# Antibody Fv design against proline dipeptidase PepQ

Target, proline dipeptidase PepQ from Mycoplasmoidales: MQLYEIKKSKFYSKVFEINSKAQVSKIIEDLKKQHKKASHICSAFVFRDDQGFLNSGYSDDKEPKGSAGLPLWNLISKHNLSNVLIVSIRYFGGVKLGKGPLMRAYLNSGKIALEAYLNN

Starting heavy (HC) and light (LC) variable domains, each numbered sequentially: VH: QVQLVESGGGLVKPGGSLRLSCVSSGFNFSSYAMSWVRQAPGGGLEWVANIFYQTNLTYYVDSVKGRFTSSRDNTKNSLFLQLNSLRAEDTGIYYCTRVNDDTANWGQGTLVTVSS VL: DVVLTQSPLSLPVILGQPASISCRSSQSLESFDGIRYLNWFQQRPGQSPRRLIYKVSNRDSGVPERFSGSGSGTDFTLEISRVEAEDVGIYYCMQNLFLQVTFGQGTKVEIK

Here is the predicted structure of the unmutated complex.
Amino acid sequence: MQLYEIKKSKFYSKVFEINSKAQVSKIIEDLKKQHKKASHICSAFVFRDDQGFLNSGYSDDKEPKGSAGLPLWNLISKHNLSNVLIVSIRYFGGVKLGKGPLMRAYLNSGKIALEAYLNN
Amino acid sequence: QVQLVESGGGLVKPGGSLRLSCVSSGFNFSSYAMSWVRQAPGGGLEWVANIFYQTNLTYYVDSVKGRFTSSRDNTKNSLFLQLNSLRAEDTGIYYCTRVNDDTANWGQGTLVTVSS
Amino acid sequence: DVVLTQSPLSLPVILGQPASISCRSSQSLESFDGIRYLNWFQQRPGQSPRRLIYKVSNRDSGVPERFSGSGSGTDFTLEISRVEAEDVGIYYCMQNLFLQVTFGQGTKVEIK
């Protein structure tokens, strides 16, 4: 996983290749088990299933609405991606971020993971 | 038995607006992503927009970003495309489509003409 | 953007003879799972486009067996084994691997 850190909060991120909602659910479930002390496990995805249906979604996981999942979705959209799940896992460091800085933090966390994925 | 029926096209001056509608039947509309595709005079096809069913997320081709807005009303099996700040190059037949591999359903299209 | 280049753009054909249309992609259309997202559409005069082929080689429901698709890498082909009069129209390749769906320029098929 890639690490982004700001104001004592740590954001761990990764891009996964997926083609089903079951895969998305399994990955998130496994990450919840691995990161029991994480404050938030946020995500965005898009894929075509085996019948060609486009599916998309995002999760803020108790972050303010649109502050985490939507920045990650915007990365997917900007880079014209498909069959991917971007996850960013936050460990709260005790310093609150305002909504704008929080959205930028999730965006920056997602960017680092995406750069690693595209260079692999 | 799948039907997609577009309407709302017409003649409009540059800078004007139109609202296109697509009414669907014969499938569970709320379970599918929908798309708008346009065909220029001369035959060129361009995918204009996707609208997803689960999150109301949308995706647009760069040439229409900021000018076109797609929406849906699942209770009315209806898909919409708001066309603003229209340009001559937006002239064409606009189709609504259901995006999947098993079926490629297209409506009959509605003509948008942008001319002074 | 993924650019699809069709060849030829105009294809005069003789009834009962084979015809072939080429589509070249500017980049791979293969996903991580090995599926290749290249499709072929037919548009008869005055009609909406109709899908013929999906995922390179699968015929859509109701498509005659004389239509077949093939390809590898970035090069794809639609073949009509024996052209019939109703095959007149414009044929498009299309990729839907990415969020932005793109089409080839079209190939106009006409008799003679």

All structures and binding changes here are computed predictions, not laboratory measurements.

## Trial 1

After HC asparagine 50 to glycine, HC asparagine 100 to aspartate and LC tyrosine 37 to serine, the binder is predicted to hold on far more loosely than the starting design. The original side chains meet target Leu54 (faintly), Phe53 and Arg48, respectively. The variant cannot be placed reliably, so its contacts are unknown.

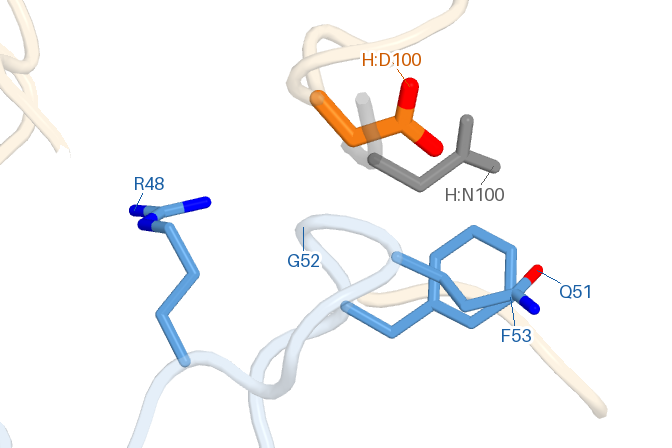
HC asparagine 100 to aspartate near target Arg48, Gln51, Gly52 and Phe53, with the old side chain gray, the new one orange and the target blue. In every panel, a dashed line is a polar contact in that particular model; the discussion ignores those that don't recur across predictions.

## Trial 2

HC aspartate 101 to asparagine with LC aspartate 33 to asparagine is called worse for predicted binding. HC Asp101 makes a backbone hydrogen bond with target Gln51, and LC Asp33 hydrogen-bonds to target Asn19. Both edits keep the shape and remove a charge, but the new pose is too uncertain to show which matters.

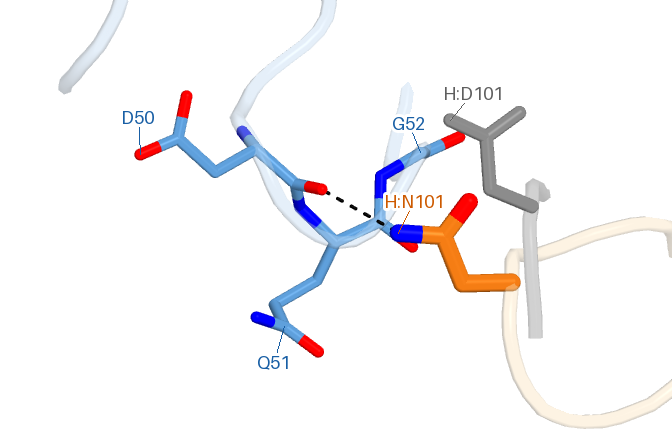
HC aspartate 101 to asparagine near target Asp50, Gln51 and Gly52.

## Trial 3

The variant with HC phenylalanine 52 to leucine and LC serine 31 to aspartate is judged far worse in modelled binding. HC Phe52 rests against target Leu54, Ser56 and Trp73, while LC Ser31 hydrogen-bonds to target Asn83. No dependable pose emerges, though losing the ring could leave a largely hydrophobic patch less well covered.

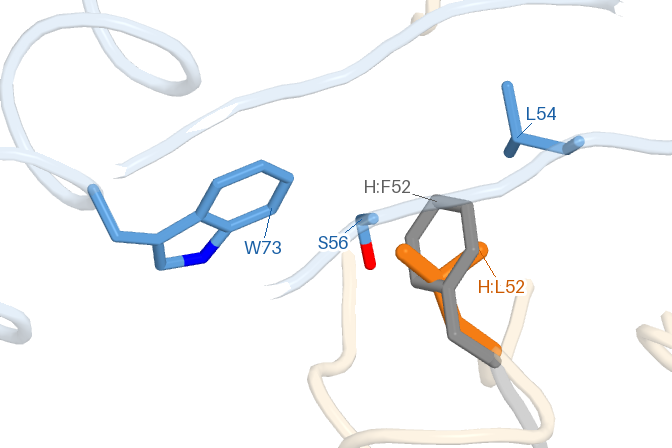
HC phenylalanine 52 to leucine near target Leu54, Ser56 and Trp73.

## Trial 4

With LC tyrosine 37 to asparagine, predicted binding goes down sharply. The tyrosine lies against target Arg48, and this edit alone leaves the complex without a clear arrangement. An aromatic ring offers arginine a broad face that a short amide cannot, which may also bear on the serine in trial 1.

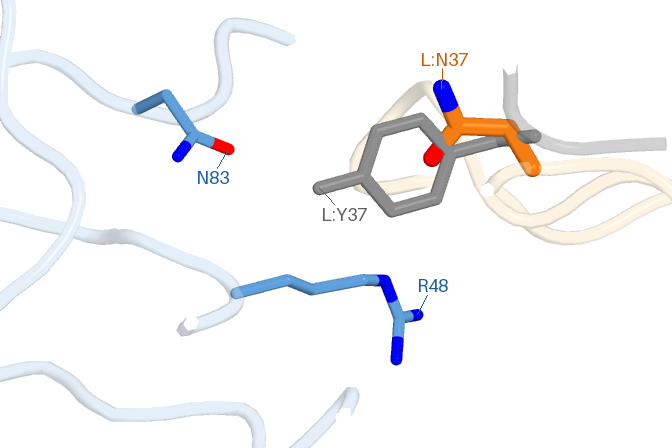
LC tyrosine 37 to asparagine near target Arg48 and Asn83.

## Trial 5

For LC aspartate 33 to glutamate, predicted affinity declines from the best design so far, still the starting one. Glutamate keeps the hydrogen bond to target Asn19 and adds packing there, but LC Ser31 loses its bond to target Asn83. The longer side chain may shift the loop.

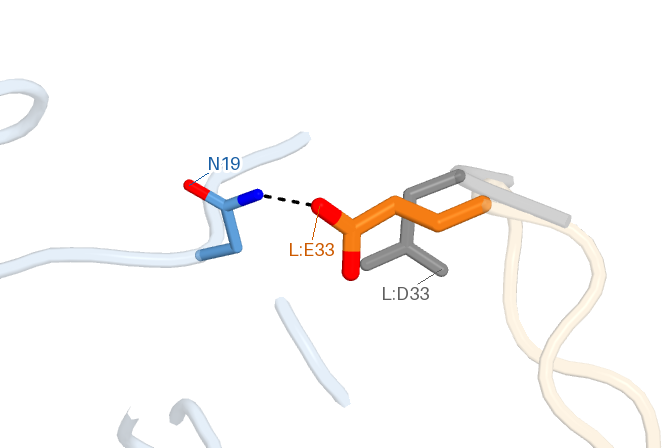
LC aspartate 33 to glutamate near target Asn19.

## Trial 6

After HC glutamine 54 to asparagine and HC aspartate 102 to asparagine, the binder is expected to hold on more tightly, and both edits are carried forward. HC position 54 gives up glancing contacts with target Phe45 and Ser56, while HC position 102 still only brushes target Gln51. HC Asp101 and LC Leu97 lose backbone hydrogen bonds, so the contacts do not explain the gain.

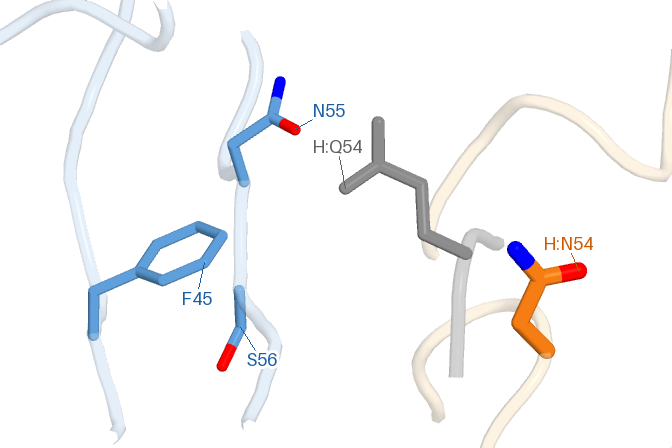
HC glutamine 54 to asparagine near target Phe45, Asn55 and Ser56.

## Trial 7

Combining HC threonine 55 to alanine, LC aspartate 33 to asparagine and LC tyrosine 37 to asparagine gives a far worse binding prediction. HC position 55 has no lasting contact either way. LC Asn33 loses the hydrogen bond to target Asn19, and LC Asn37 leaves target Arg48. Given trial 4, losing the tyrosine could account for much of the drop.

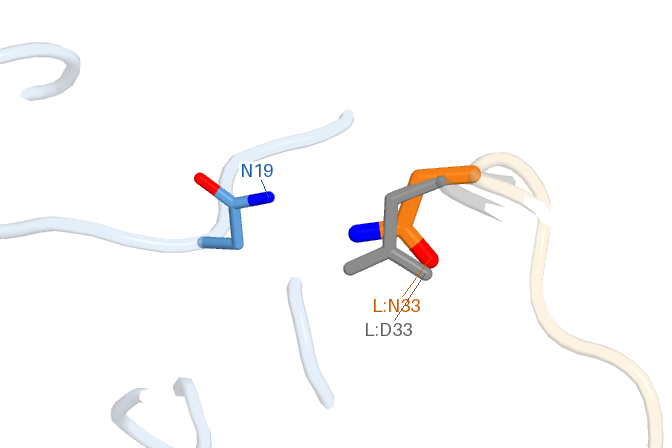
LC aspartate 33 to asparagine near target Asn19.

## Trial 8

With HC asparagine 100 to threonine, LC lysine 55 to asparagine and LC phenylalanine 98 to aspartate, modelled binding is judged far worse. Beforehand, HC Asn100 touches target Gly52, LC Lys55 hydrogen-bonds to the backbone of target Asp50, and the LC Phe98 backbone bonds to target Arg48. The variant's placement is unresolved, but asparagine may be too short to replace the lysine.

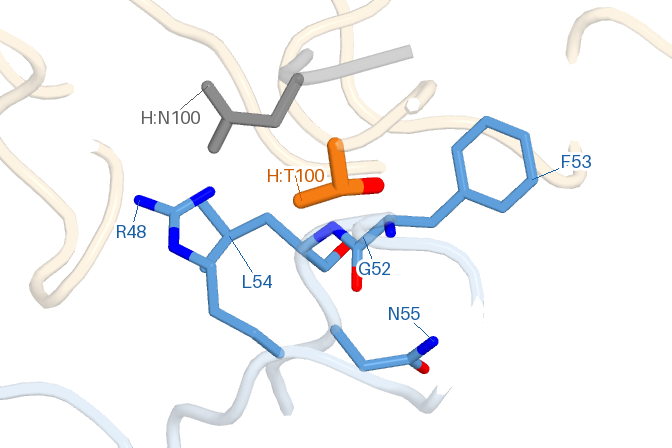
HC asparagine 100 to threonine, laid onto the earlier design's pose, near target Arg48, Gly52, Phe53 and Leu54.

## Trial 9

On changing HC tyrosine 53 to alanine and LC phenylalanine 98 to lysine, predicted binding goes up, and both edits are kept. Alanine drops the hydrogen bond to target Asn55, so that bond appears dispensable. Lysine keeps the backbone bond to target Arg48 and lies against target Asn80, a polar neighbour that may suit its flexible, charged side chain.

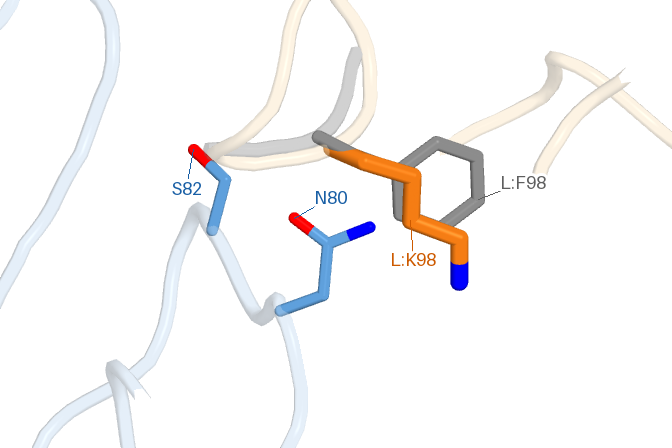
LC phenylalanine 98 to lysine near target Asn80 and Ser82.

## Trial 10

HC valine 99 to aspartate improves predicted affinity over the best design so far and is carried forward. Valine only grazes target Arg48 and Gly52 to Leu54, whereas aspartate forms a salt bridge with that arginine. The charge pairing probably outweighs the contacts lost elsewhere, including the backbone bond from LC Lys98 to the same residue.

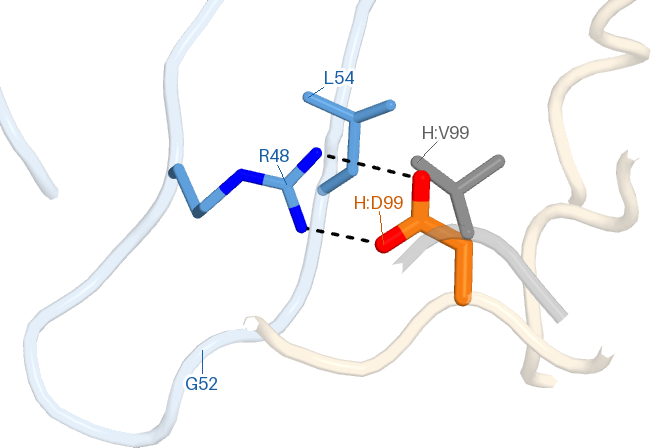
HC valine 99 to aspartate near target Arg48, Gly52 and Leu54.

## Trial 11

After HC asparagine 50 to threonine, LC isoleucine 35 to tryptophan and LC leucine 97 to glutamate, the predicted hold is far looser. HC position 50 still skims target Leu54, and the tryptophan finds no stable partner. LC position 97 loses a backbone hydrogen bond to target Ser82, and LC Leu99 leaves target Trp73. These modest changes do not identify a cause.

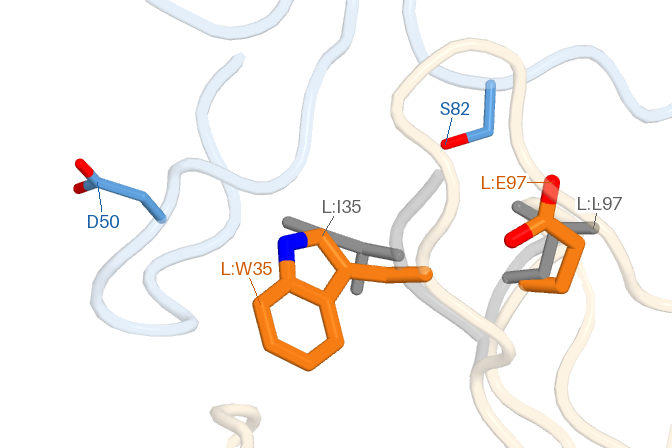
LC leucine 97 to glutamate and LC isoleucine 35 to tryptophan near target Asp50 and Ser82.

## Trial 12

For HC asparagine 102 to alanine, the computed call is no real difference, and the edit is not kept. Neither residue contacts the target consistently, which likely explains the tolerance, although HC Asn100 slips off target Phe53.

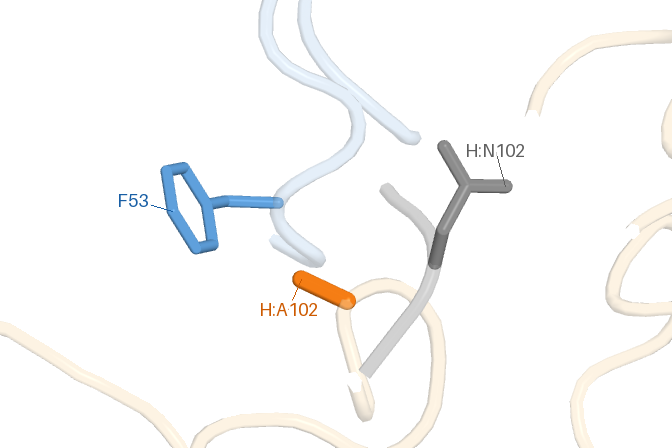
HC asparagine 102 to alanine near target Phe53.

## Trial 13

The variant with HC threonine 55 to valine, LC serine 31 to glycine and LC glutamine 100 to leucine is judged roughly equivalent in predicted binding and is set aside. Valine loses faint contacts with target Ser56 and Gly57, and glycine loses the hydrogen bond to target Asn83. Leucine still bonds to target Asn80 through its backbone, which needs no particular side chain. LC Tyr37 also comes off target Arg48, so the tyrosine's value may extend beyond that contact.

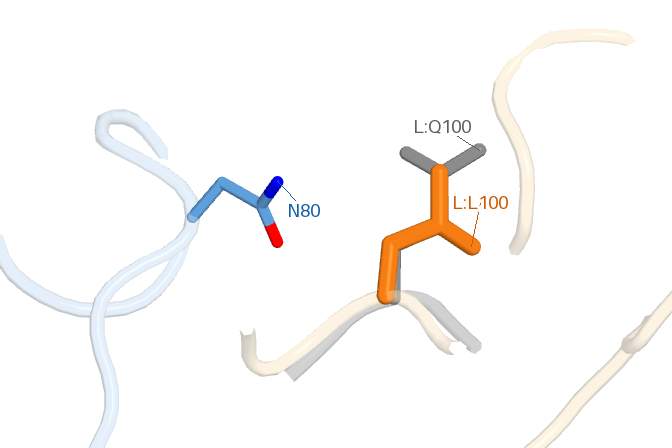
LC glutamine 100 to leucine near target Asn80.

## Trial 14

With HC threonine 58 to valine, HC asparagine 100 to threonine and LC leucine 97 to lysine, predicted binding rises, and all three edits are kept. Valine gains a light touch on target Trp73, and threonine covers target Gly52 as well as Phe53. Lysine loses the backbone bond to target Ser82, and HC Phe52 leaves target Trp73. No edit can be credited alone, but the threonine, also present in trial 8, is evidently tolerated here.

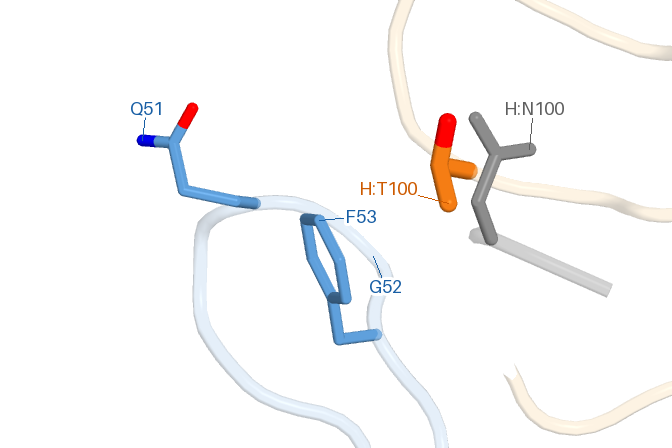
HC asparagine 100 to threonine near target Gln51, Gly52 and Phe53.

## Trial 15

For HC leucine 57 to valine with LC leucine 99 to asparagine, predicted affinity falls far below the best design so far. Valine keeps target Trp73 but loses target Ser56, Gly57 and Tyr58. Asparagine leaves target Ser77 while adding hydrogen bonds to target Arg48 and Leu81. The new bonds apparently cannot make up for the lost leucine packing, perhaps because polar groups must shed water to form them.

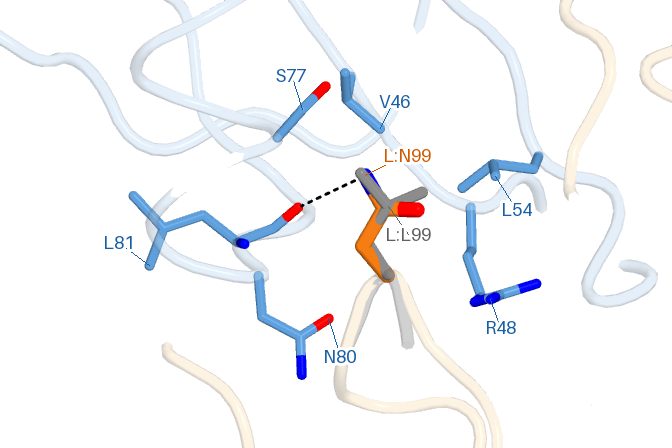
LC leucine 99 to asparagine near target Arg48, Leu54, Ser77, Asn80 and Leu81.

## Trial 16

After HC phenylalanine 52 to leucine and LC lysine 98 to phenylalanine, the binder is predicted to hold on more loosely. Leucine keeps target Leu54 and Ser56 and trades target Asn55 for Trp73, while HC Ala33 and HC Leu57 lose some packing. The restored LC Phe98 makes only slight contact with target Asn80. The result fits trials 3 and 9 without isolating either edit.

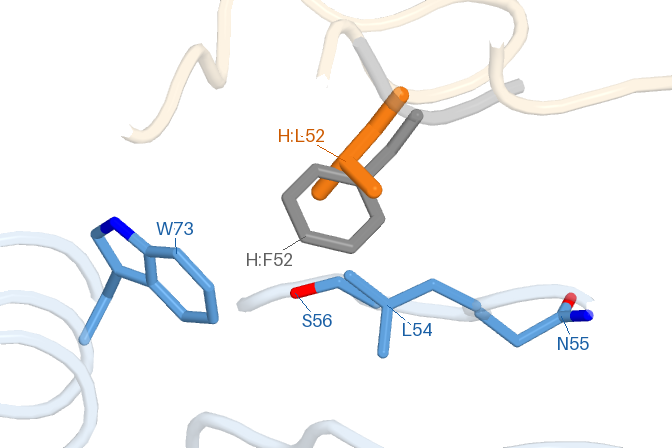
HC phenylalanine 52 to leucine near target Leu54, Asn55, Ser56 and Trp73.

## Trial 17

HC aspartate 101 to asparagine with LC asparagine 96 to arginine is called far worse for predicted binding. HC position 101 keeps its contacts with target Gln51. LC Arg96 gains a backbone hydrogen bond to target Arg48 but brings two positive charges together. Repulsion is plausible, although the HC edit also appears in the weaker variant of trial 2.

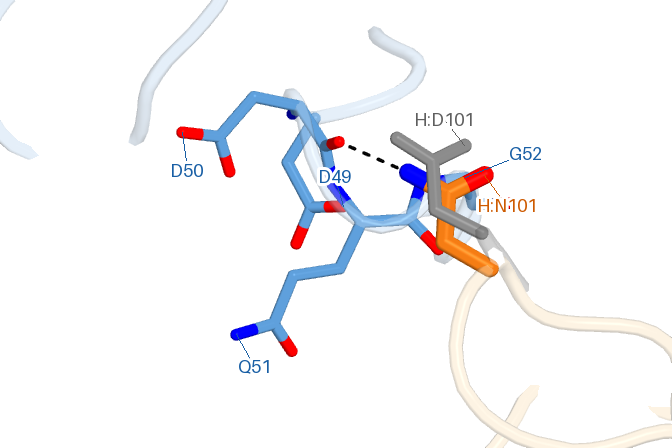
HC aspartate 101 to asparagine near target Asp49, Asp50, Gln51 and Gly52.

## Final design and target preferences

The best design overall comes from trial 14 and carries the edits of trials 6, 9, 10 and 14. It has a confidently modelled interface and is predicted to bind far better than the start.

Final sequences: VH: QVQLVESGGGLVKPGGSLRLSCVSSGFNFSSYAMSWVRQAPGGGLEWVANIFANTNLVYYVDSVKGRFTSSRDNTKNSLFLQLNSLRAEDTGIYYCTRDTDNTANWGQGTLVTVSS VL: DVVLTQSPLSLPVILGQPASISCRSSQSLESFDGIRYLNWFQQRPGQSPRRLIYKVSNRDSGVPERFSGSGSGTDFTLEISRVEAEDVGIYYCMQNKKLQVTFGQGTKVEIK

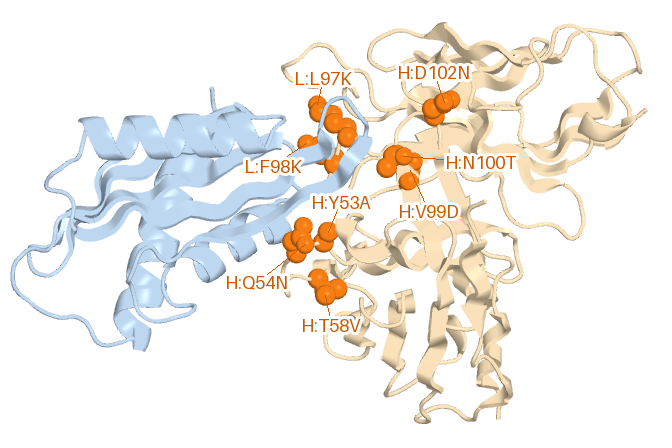
The final complex, with the target pale blue, the binder pale orange and side chains that differ from the start as orange spheres.

Around target Arg48, the predictions favor the aromatic LC Tyr37 and the acidic HC Asp99, the two choices best supported by single edits, although the salt bridge is not seen in the final model. Along target Leu54 to Tyr58 and Trp73, they favor substantial hydrophobic side chains, HC Phe52 and HC Leu57. Near target Ser77 and Asn80, they favor the long LC Lys98 and the nonpolar LC Leu99, with backbone hydrogen bonds from LC positions 99 and 100.

Elsewhere, they favor the short acid LC Asp33 at target Asn19, beside the ring of LC Phe32. The target's Asp50 to Phe53 stretch is met by the long LC Lys55, the compact HC Thr100 and the backbone of HC Asp101. Apart from LC Asp33, these preferences rest on combined edits or contacts alone.

The predictions argue against shrinking LC Tyr37 or lengthening LC Asp33 and, less directly, against trimming the hydrophobic side chains or placing arginine at LC position 96, beside target Arg48.